Nanobody mutations against an XRE family transcriptional regulator

Target sequence: MSEPAPSLDLHLKVRTAFVGKGTSLRGWCMENGVPPQNARDVLIGRWNGPKGQALRRRLLKAAGLSASA

Starting nanobody, numbered sequentially like the target: QVQLQESGGGLVQPGGSLRLSCAASGRTSNIYAASWFRQAPGKEREFVAVALRNGDSTFYADSVQGRFTVSRDDAKNTVYLQMNSLKPEDTAVYYCAIIRVVSSDSLGVYWGQGTQVTVSA

Here is the predicted structure of the unmutated complex.
């Protein structure tokens, strides 16, 4: 139910999670056809429409920050 | 400039347990994450576990989920990996890494020298 709110801290968490897993947010973006600035914008909340919210959820899942069932 | 020293590796029988430690010294402010990786002979280094800031989240490779627990003691700048129910496939050199915030857009990644874990009858 609860999603983390967009923030600079969320962006830092996601970047750190990718780096901690031996990859990077930029690397993930290139592999998945996502512009890195779009990834940043959804994580900090600059882009928060429905497509932005979907991208944010996708990033959180890829970083391992979303709850798993 | 961060120095990492792993310890706690060794030889253990299948089903046994080990606790690895990784002590950080030097510029240890703003550590945002601490991770464990491992590398078996002839294989690429692989992610094992990560603990984010303040215990917000921990994540594990599927192969160790439920058996390994990563934790941090931020007052001591030390990260731990409790490894239970060890299997021969866990045999590897285990590396500690920390991720430090250098600036608002820059992360520093620092690695230890590794400690050998061998799981064999």

All structures and binding effects described here are computed predictions, not laboratory measurements.

Round 1. Problem: The starting nanobody is the first reference, the best design so far. It has no reliably modelled pose, so its contacts are unknown. What follows from S57->D in CDR2 with I99->N and L107->Q in CDR3? Solution: Predicted affinity falls, and the pose stays uncertain. Trading greasy side chains for amides may remove useful packing surface, but the three mutations cannot be judged separately.

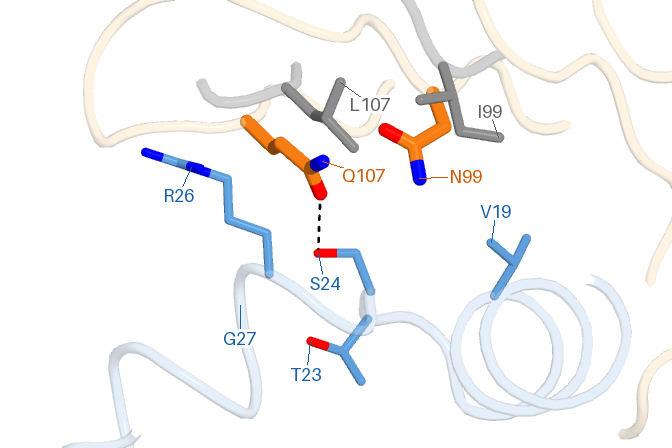
L107->Q and I99->N near target V19, T23, S24, R26 and G27, with the old binder laid onto the new pose (old side chains gray, new ones orange, target residues blue). Throughout, dashed lines are the polar contacts of just the one model drawn; a bond that most other predictions lack is treated as absent in the text.

Round 2. Problem: Again without known contacts, how does the nanobody fare with A33->Y in CDR1, F59->Y in CDR2 and I99->E in CDR3? Solution: The predicted effect is negative. No dependable pose emerges to show whether the added bulk, hydroxyls or charge are responsible.

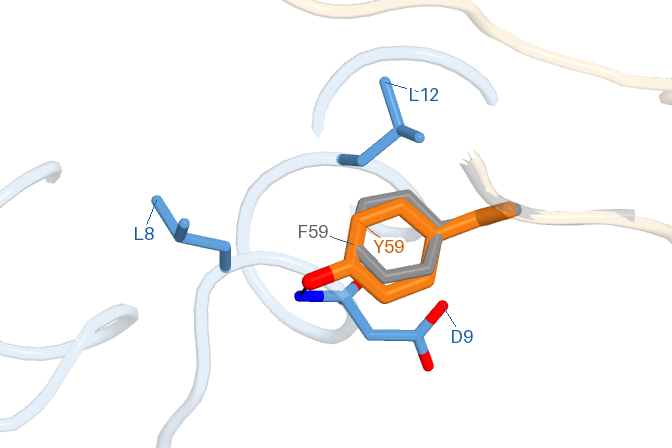
F59->Y near target L8, D9 and L12, with the old binder laid onto the new pose.

Round 3. Problem: Nanobody S106 in CDR3 has no established partner. What does removing its side chain with S106->G do? Solution: Predicted affinity is about unchanged, and the reference stays. The pose is still unsettled, and the serine seems to contribute little here.

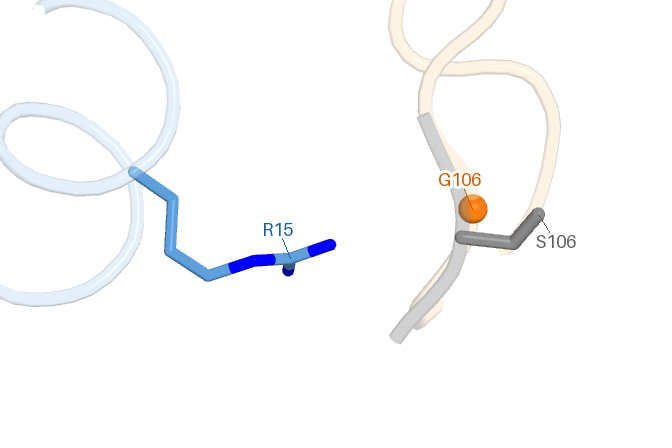
S106->G near target R15.

Round 4. Problem: V101->I, S106->D and V109->P all alter CDR3, whose contacts remain unknown. How does this variant compare? Solution: It scores below the reference in the prediction and finds no clear pose. Proline restricts the backbone and aspartate adds charge, but neither can be singled out.

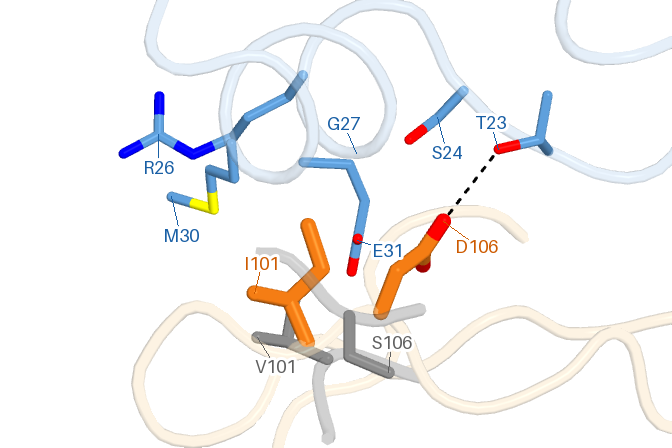
V101->I and S106->D near target T23, S24, R26, G27, M30 and E31, with the old binder laid onto the new pose.

Round 5. Problem: Two nanobody serines with no known partners grow larger, S35->H in CDR1 and S106->V in CDR3. Which way does predicted affinity move? Solution: It falls. The placement on the target remains doubtful, so contacts offer no explanation.

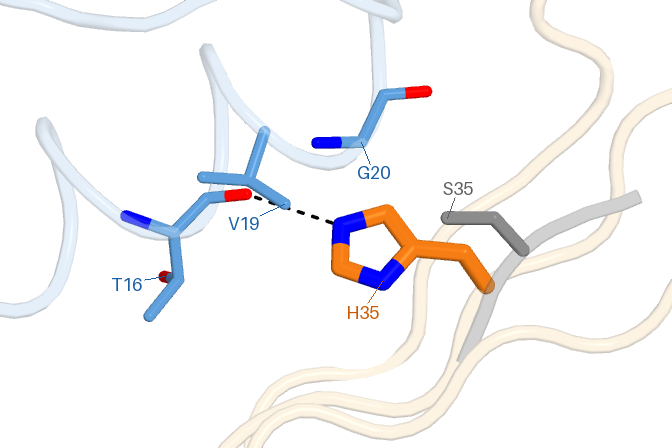
S35->H near target T16, V19 and G20.

Round 6. Problem: S35->L, S106->D and L107->Y enlarge nanobody residues whose contacts are undetermined. What is the result? Solution: The predicted effect is negative, again without a trustworthy pose. Both variants that enlarge S35 lose ground, though each also carries other mutations.

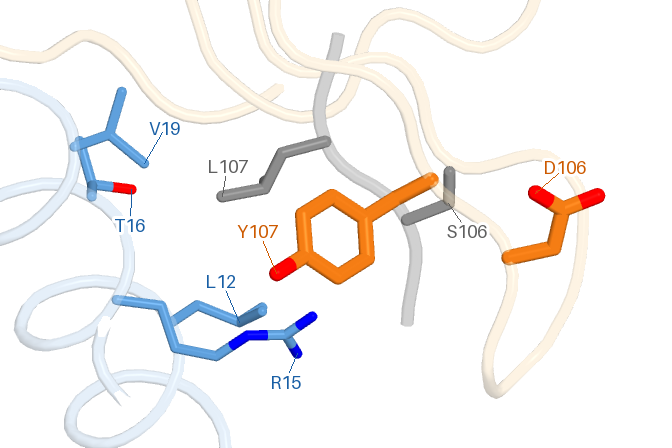
L107->Y and S106->D near target L12, R15, T16 and V19.

Round 7. Problem: Y32 in the nanobody's CDR1 cannot yet be assigned a partner. What happens with Y32->L alone? Solution: Predicted affinity falls, and the pose remains unresolved. The tyrosine's ring or hydroxyl presumably supplies something that leucine lacks.

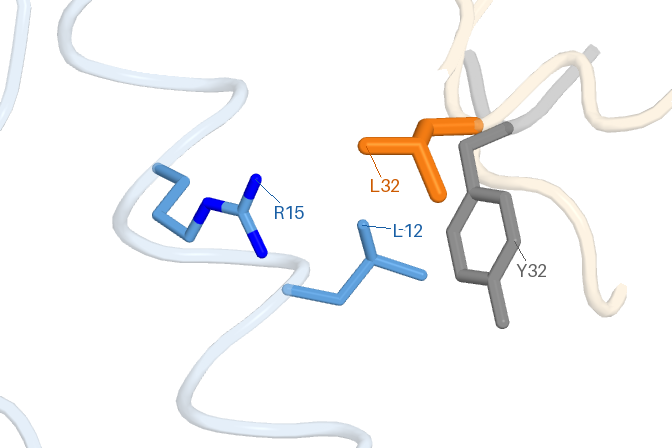
Y32->L near target L12 and R15, with the old binder laid onto the new pose.

Round 8. Problem: N54->F replaces a small polar CDR2 residue, also without known contacts, with an aromatic one. How does the design respond? Solution: Predicted affinity rises sharply, and this variant becomes the reference. A well-defined pose appears, with F54 lying against target K13 and T16 in a helix and L65 in a loop. The ring probably anchors the nanobody by covering a nonpolar patch formed by the lysine's carbon chain, the threonine's methyl group and the leucine.

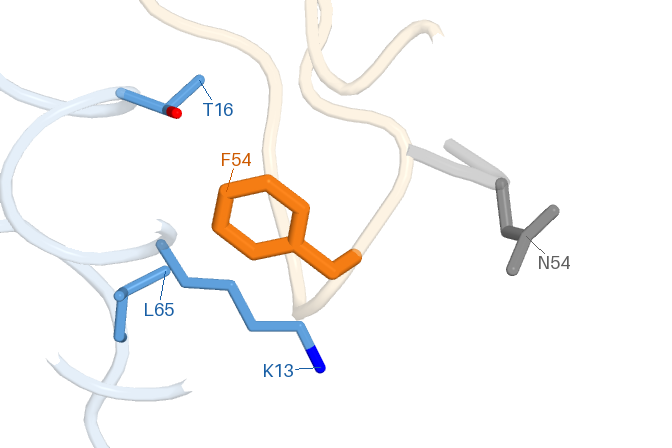
N54->F beside target K13, T16 and L65, with the old binder laid onto the new pose.

Round 9. Problem: Nanobody F54 rests on target K13, T16 and L65. What does F54->L do? Solution: Predicted affinity falls steeply, and the defined pose is lost. Since neither leucine nor asparagine holds the nanobody in place, the patch appears to need a broad, flat ring, with greasiness alone insufficient.

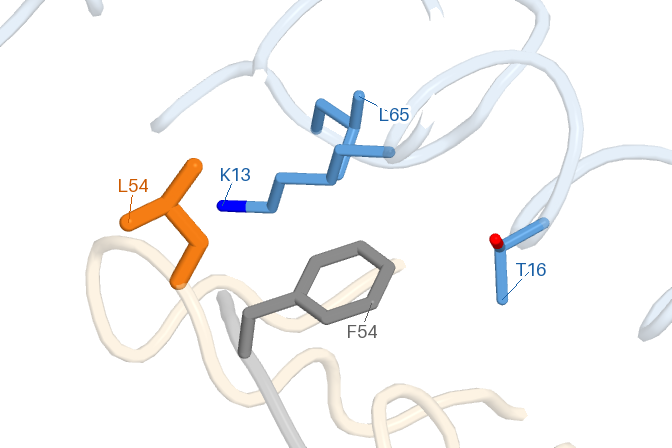
F54->L beside target K13, T16 and L65.

Round 10. Problem: Nanobody F59 in CDR2 lies against target K21 and G64. What is the effect of F59->L? Solution: The variant scores below the reference in the prediction. L59 touches the same residues, but elsewhere nanobody Y32 loses its hydrogen bond to target D9. The smaller side chain may support the nanobody's orientation less well.

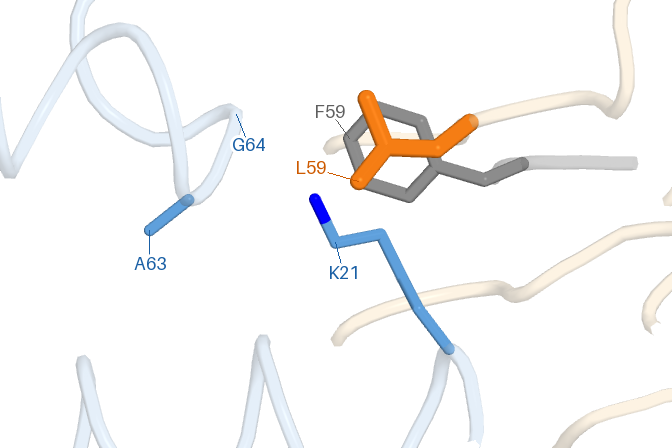
F59->L near target K21, A63 and G64.

Round 11. Problem: Nanobody Y32 hydrogen-bonds to target D9 and leans on K13 and T16, while nanobody L107 sits against target L12 and R15. What follows from Y32->R with L107->I? Solution: The predicted effect is strongly negative, and no reliable pose remains. Arginine might pair with D9 but would also bring positive charge near K13, and isoleucine branches closer to the backbone than leucine. Either could disturb the fit.

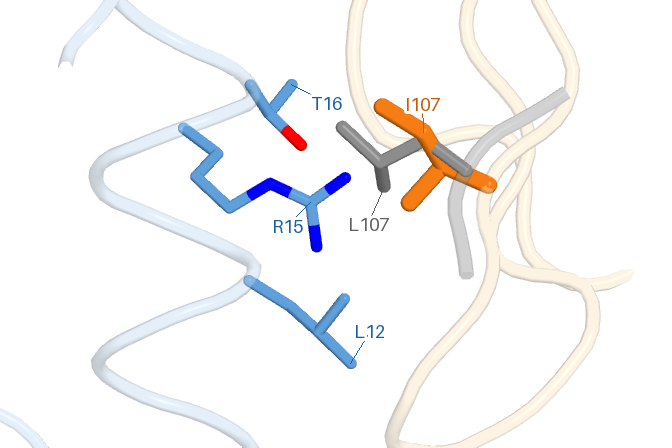
L107->I near target L12, R15 and T16, with the variant laid onto the earlier design's pose.

Round 12. Problem: Nanobody Y32 meets target D9, K13 and T16, and L107 meets target L12 and R15, which nanobody S106 only grazes. How do Y32->H, S106->R and L107->Q fare together? Solution: Predicted affinity falls a long way, and the pose becomes uncertain. Histidine may be too short to reach D9, arginine may repel R15, and glutamine is a poorer partner for L12. Their separate effects are unknown.

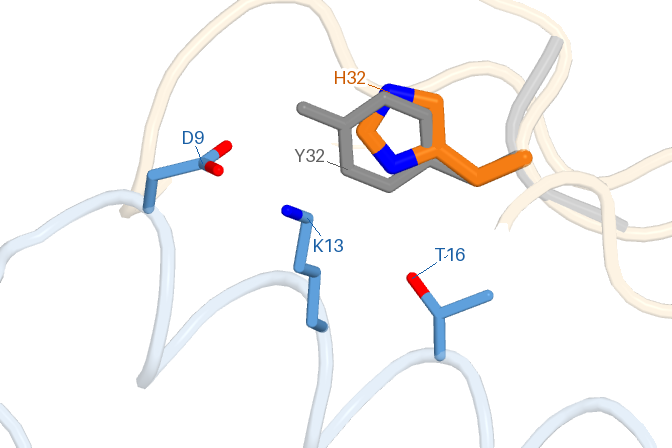
Y32->H near target D9, K13 and T16, with the variant laid onto the earlier design's pose.

Round 13. Problem: Nanobody S104 in CDR3 just brushes target L8 and L12. What does S104->Y bring? Solution: The variant scores far below the reference in the prediction. Y104 packs against target L8, hydrogen-bonds to H11 and makes a backbone hydrogen bond with R15, while nanobody L107 gains contact with target V19. However, nanobody Y32 loses its hold on target D9, K13 and T16. Accommodating the new ring seems to cost more valuable contacts than it creates.

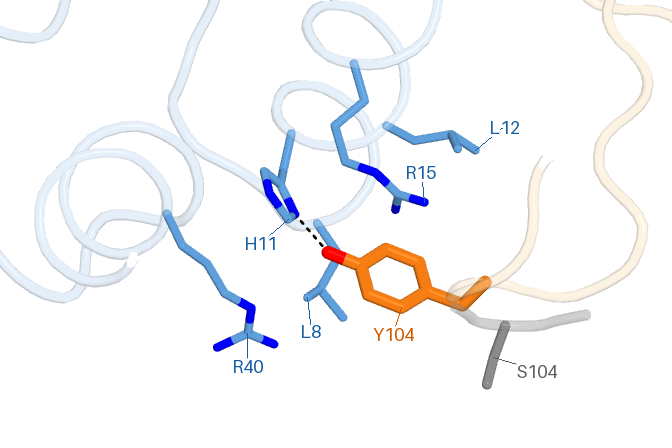
S104->Y among target L8, H11, L12, R15 and R40, with the old binder laid onto the new pose.

Round 14. Problem: In CDR2, nanobody V50 touches target G20, and S57 has no lasting contact. What comes of V50->L with S57->K? Solution: Predicted affinity rises, and both mutations join the reference. L50 spreads across target A17, G20 and K21, while K57 hydrogen-bonds to the backbone of target G64. Leucine likely fills the room left by the helix's small alanine and glycine, and lysine has the length to reach the loop. Either or both may account for the gain.

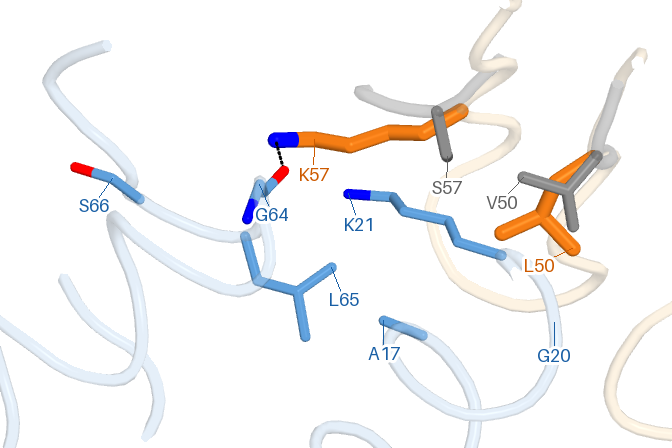
V50->L and S57->K near target A17, G20, K21, G64, L65 and S66.

Round 15. Problem: Nanobody F59 contacts target K21 and G64, and S106 lightly touches target L12 and R15. What is the effect of F59->M with S106->I? Solution: The predicted effect is strongly negative. The pose shifts, putting M59 against target D9 and L12, while I106 merely skims R15. Nanobody Y32, F37 and S104 gain contacts with target L12, G20 and R15, respectively. Lost are the Y32 hydrogen bond to target D9 and the packing of L50 on K21 and F54 on K13. As in round 10, removing the ring at 59 may loosen the orientation, though I106 could contribute.

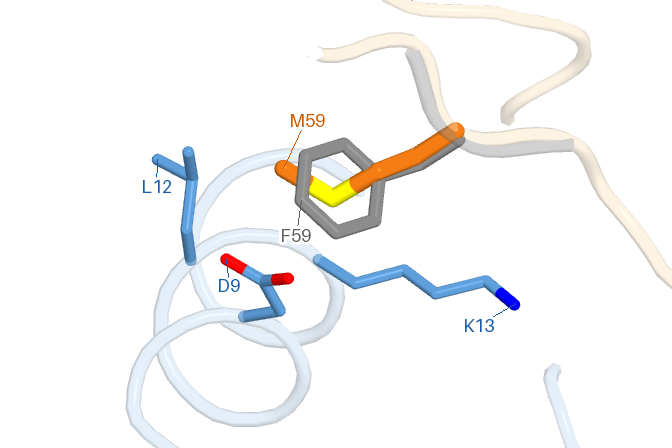
F59->M near target D9, L12 and K13, with the old binder laid onto the new pose.

Round 16. Problem: Nanobody G55, next to F54 in CDR2, makes no consistent target contact. What happens with G55->L? Solution: Predicted affinity falls sharply, and the pose is no longer dependable. Lost contacts at 55 cannot explain this. Glycine permits unusual backbone angles, so in this sequence leucine may disturb the loop that presents F54.

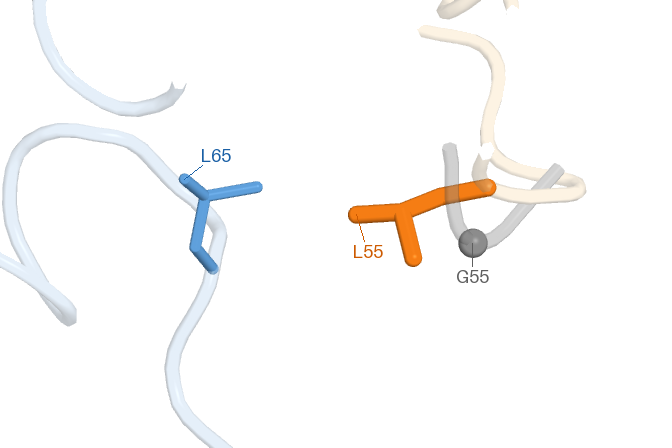
G55->L near target L65, with the variant laid onto the earlier design's pose.

Round 17. Problem: Nanobody A34 in CDR1 and G55 in CDR2 lack stable target contacts, and V109 in CDR3 grazes target V19. How do A34->G, G55->L and V109->Q fare together? Solution: The predicted effect is positive, and all three are carried forward. G34 still has no steady partner, L55 brushes target L65, and Q109 only grazes V19, so contacts do not explain the gain. Because G55->L alone is harmful, one or both companion mutations apparently offset its cost, perhaps by changing how the loops settle.

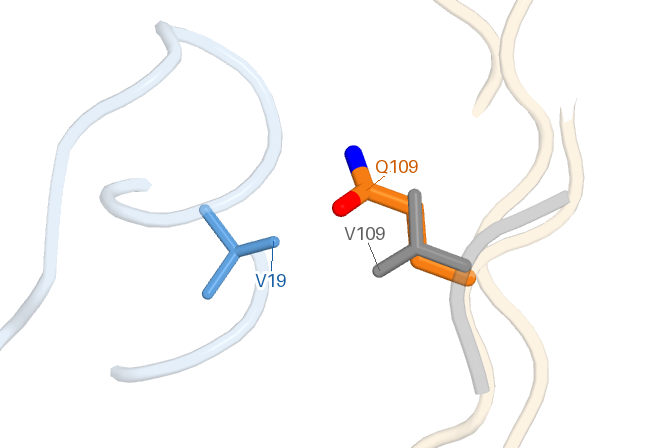
V109->Q near target V19.

The best design overall comes from round 17 and carries A34->G, V50->L, N54->F, G55->L, S57->K and V109->Q. It has a confidently modelled interface and scores far above the start in the prediction.

Final sequence: QVQLQESGGGLVQPGGSLRLSCAASGRTSNIYAGSWFRQAPGKEREFVALALRFLDKTFYADSVQGRFTVSRDDAKNTVYLQMNSLKPEDTAVYYCAIIRVVSSDSLGQYWGQGTQVTVSA

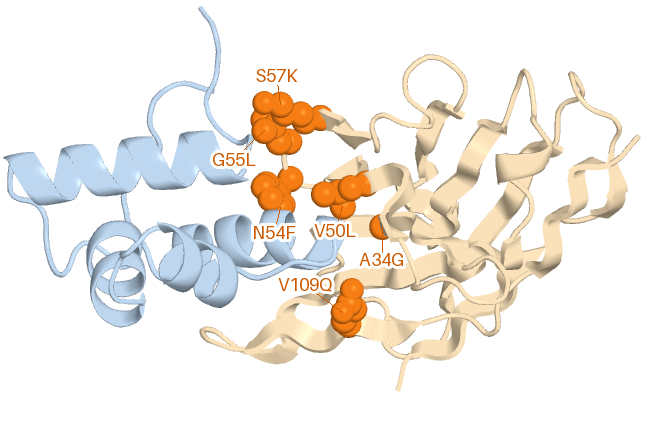
The whole final complex, with the target pale blue, the binder pale orange and side chains that differ from the start shown as orange spheres.

For this target, the predictions favor a binder that covers the helical face from D9 to K21 and reaches the G64 to S66 loop. The clearest preference is an aromatic ring at nanobody position 54, against target K13, T16 and L65. They also favor Y32, which packs on target D9 and K13 and hydrogen-bonds to D9, and F59 over target K21 and G64. L50 on target G20 and K21 and K57, bonded to the backbone of G64 and S66, are favored as a pair.

The remaining modelled contacts are not tested individually. Nonpolar nanobody residues provide packing: I99 on target T16 and V19, V101 on L12, L107 on L12 and R15, and framework F37 and F47 on K21, with F37 also reaching G22. Among polar nanobody residues, S35 hydrogen-bonds to the backbone of target G20, while D105 makes a backbone hydrogen bond with target R15 and a salt bridge with R40.

The predictions argue against replacing the rings at nanobody positions 32, 54 and 59 with leucine, placing tyrosine at 104, or introducing L55 without its companion mutations. They generally disfavor new contacts that come at the expense of Y32's hydrogen bond to target D9.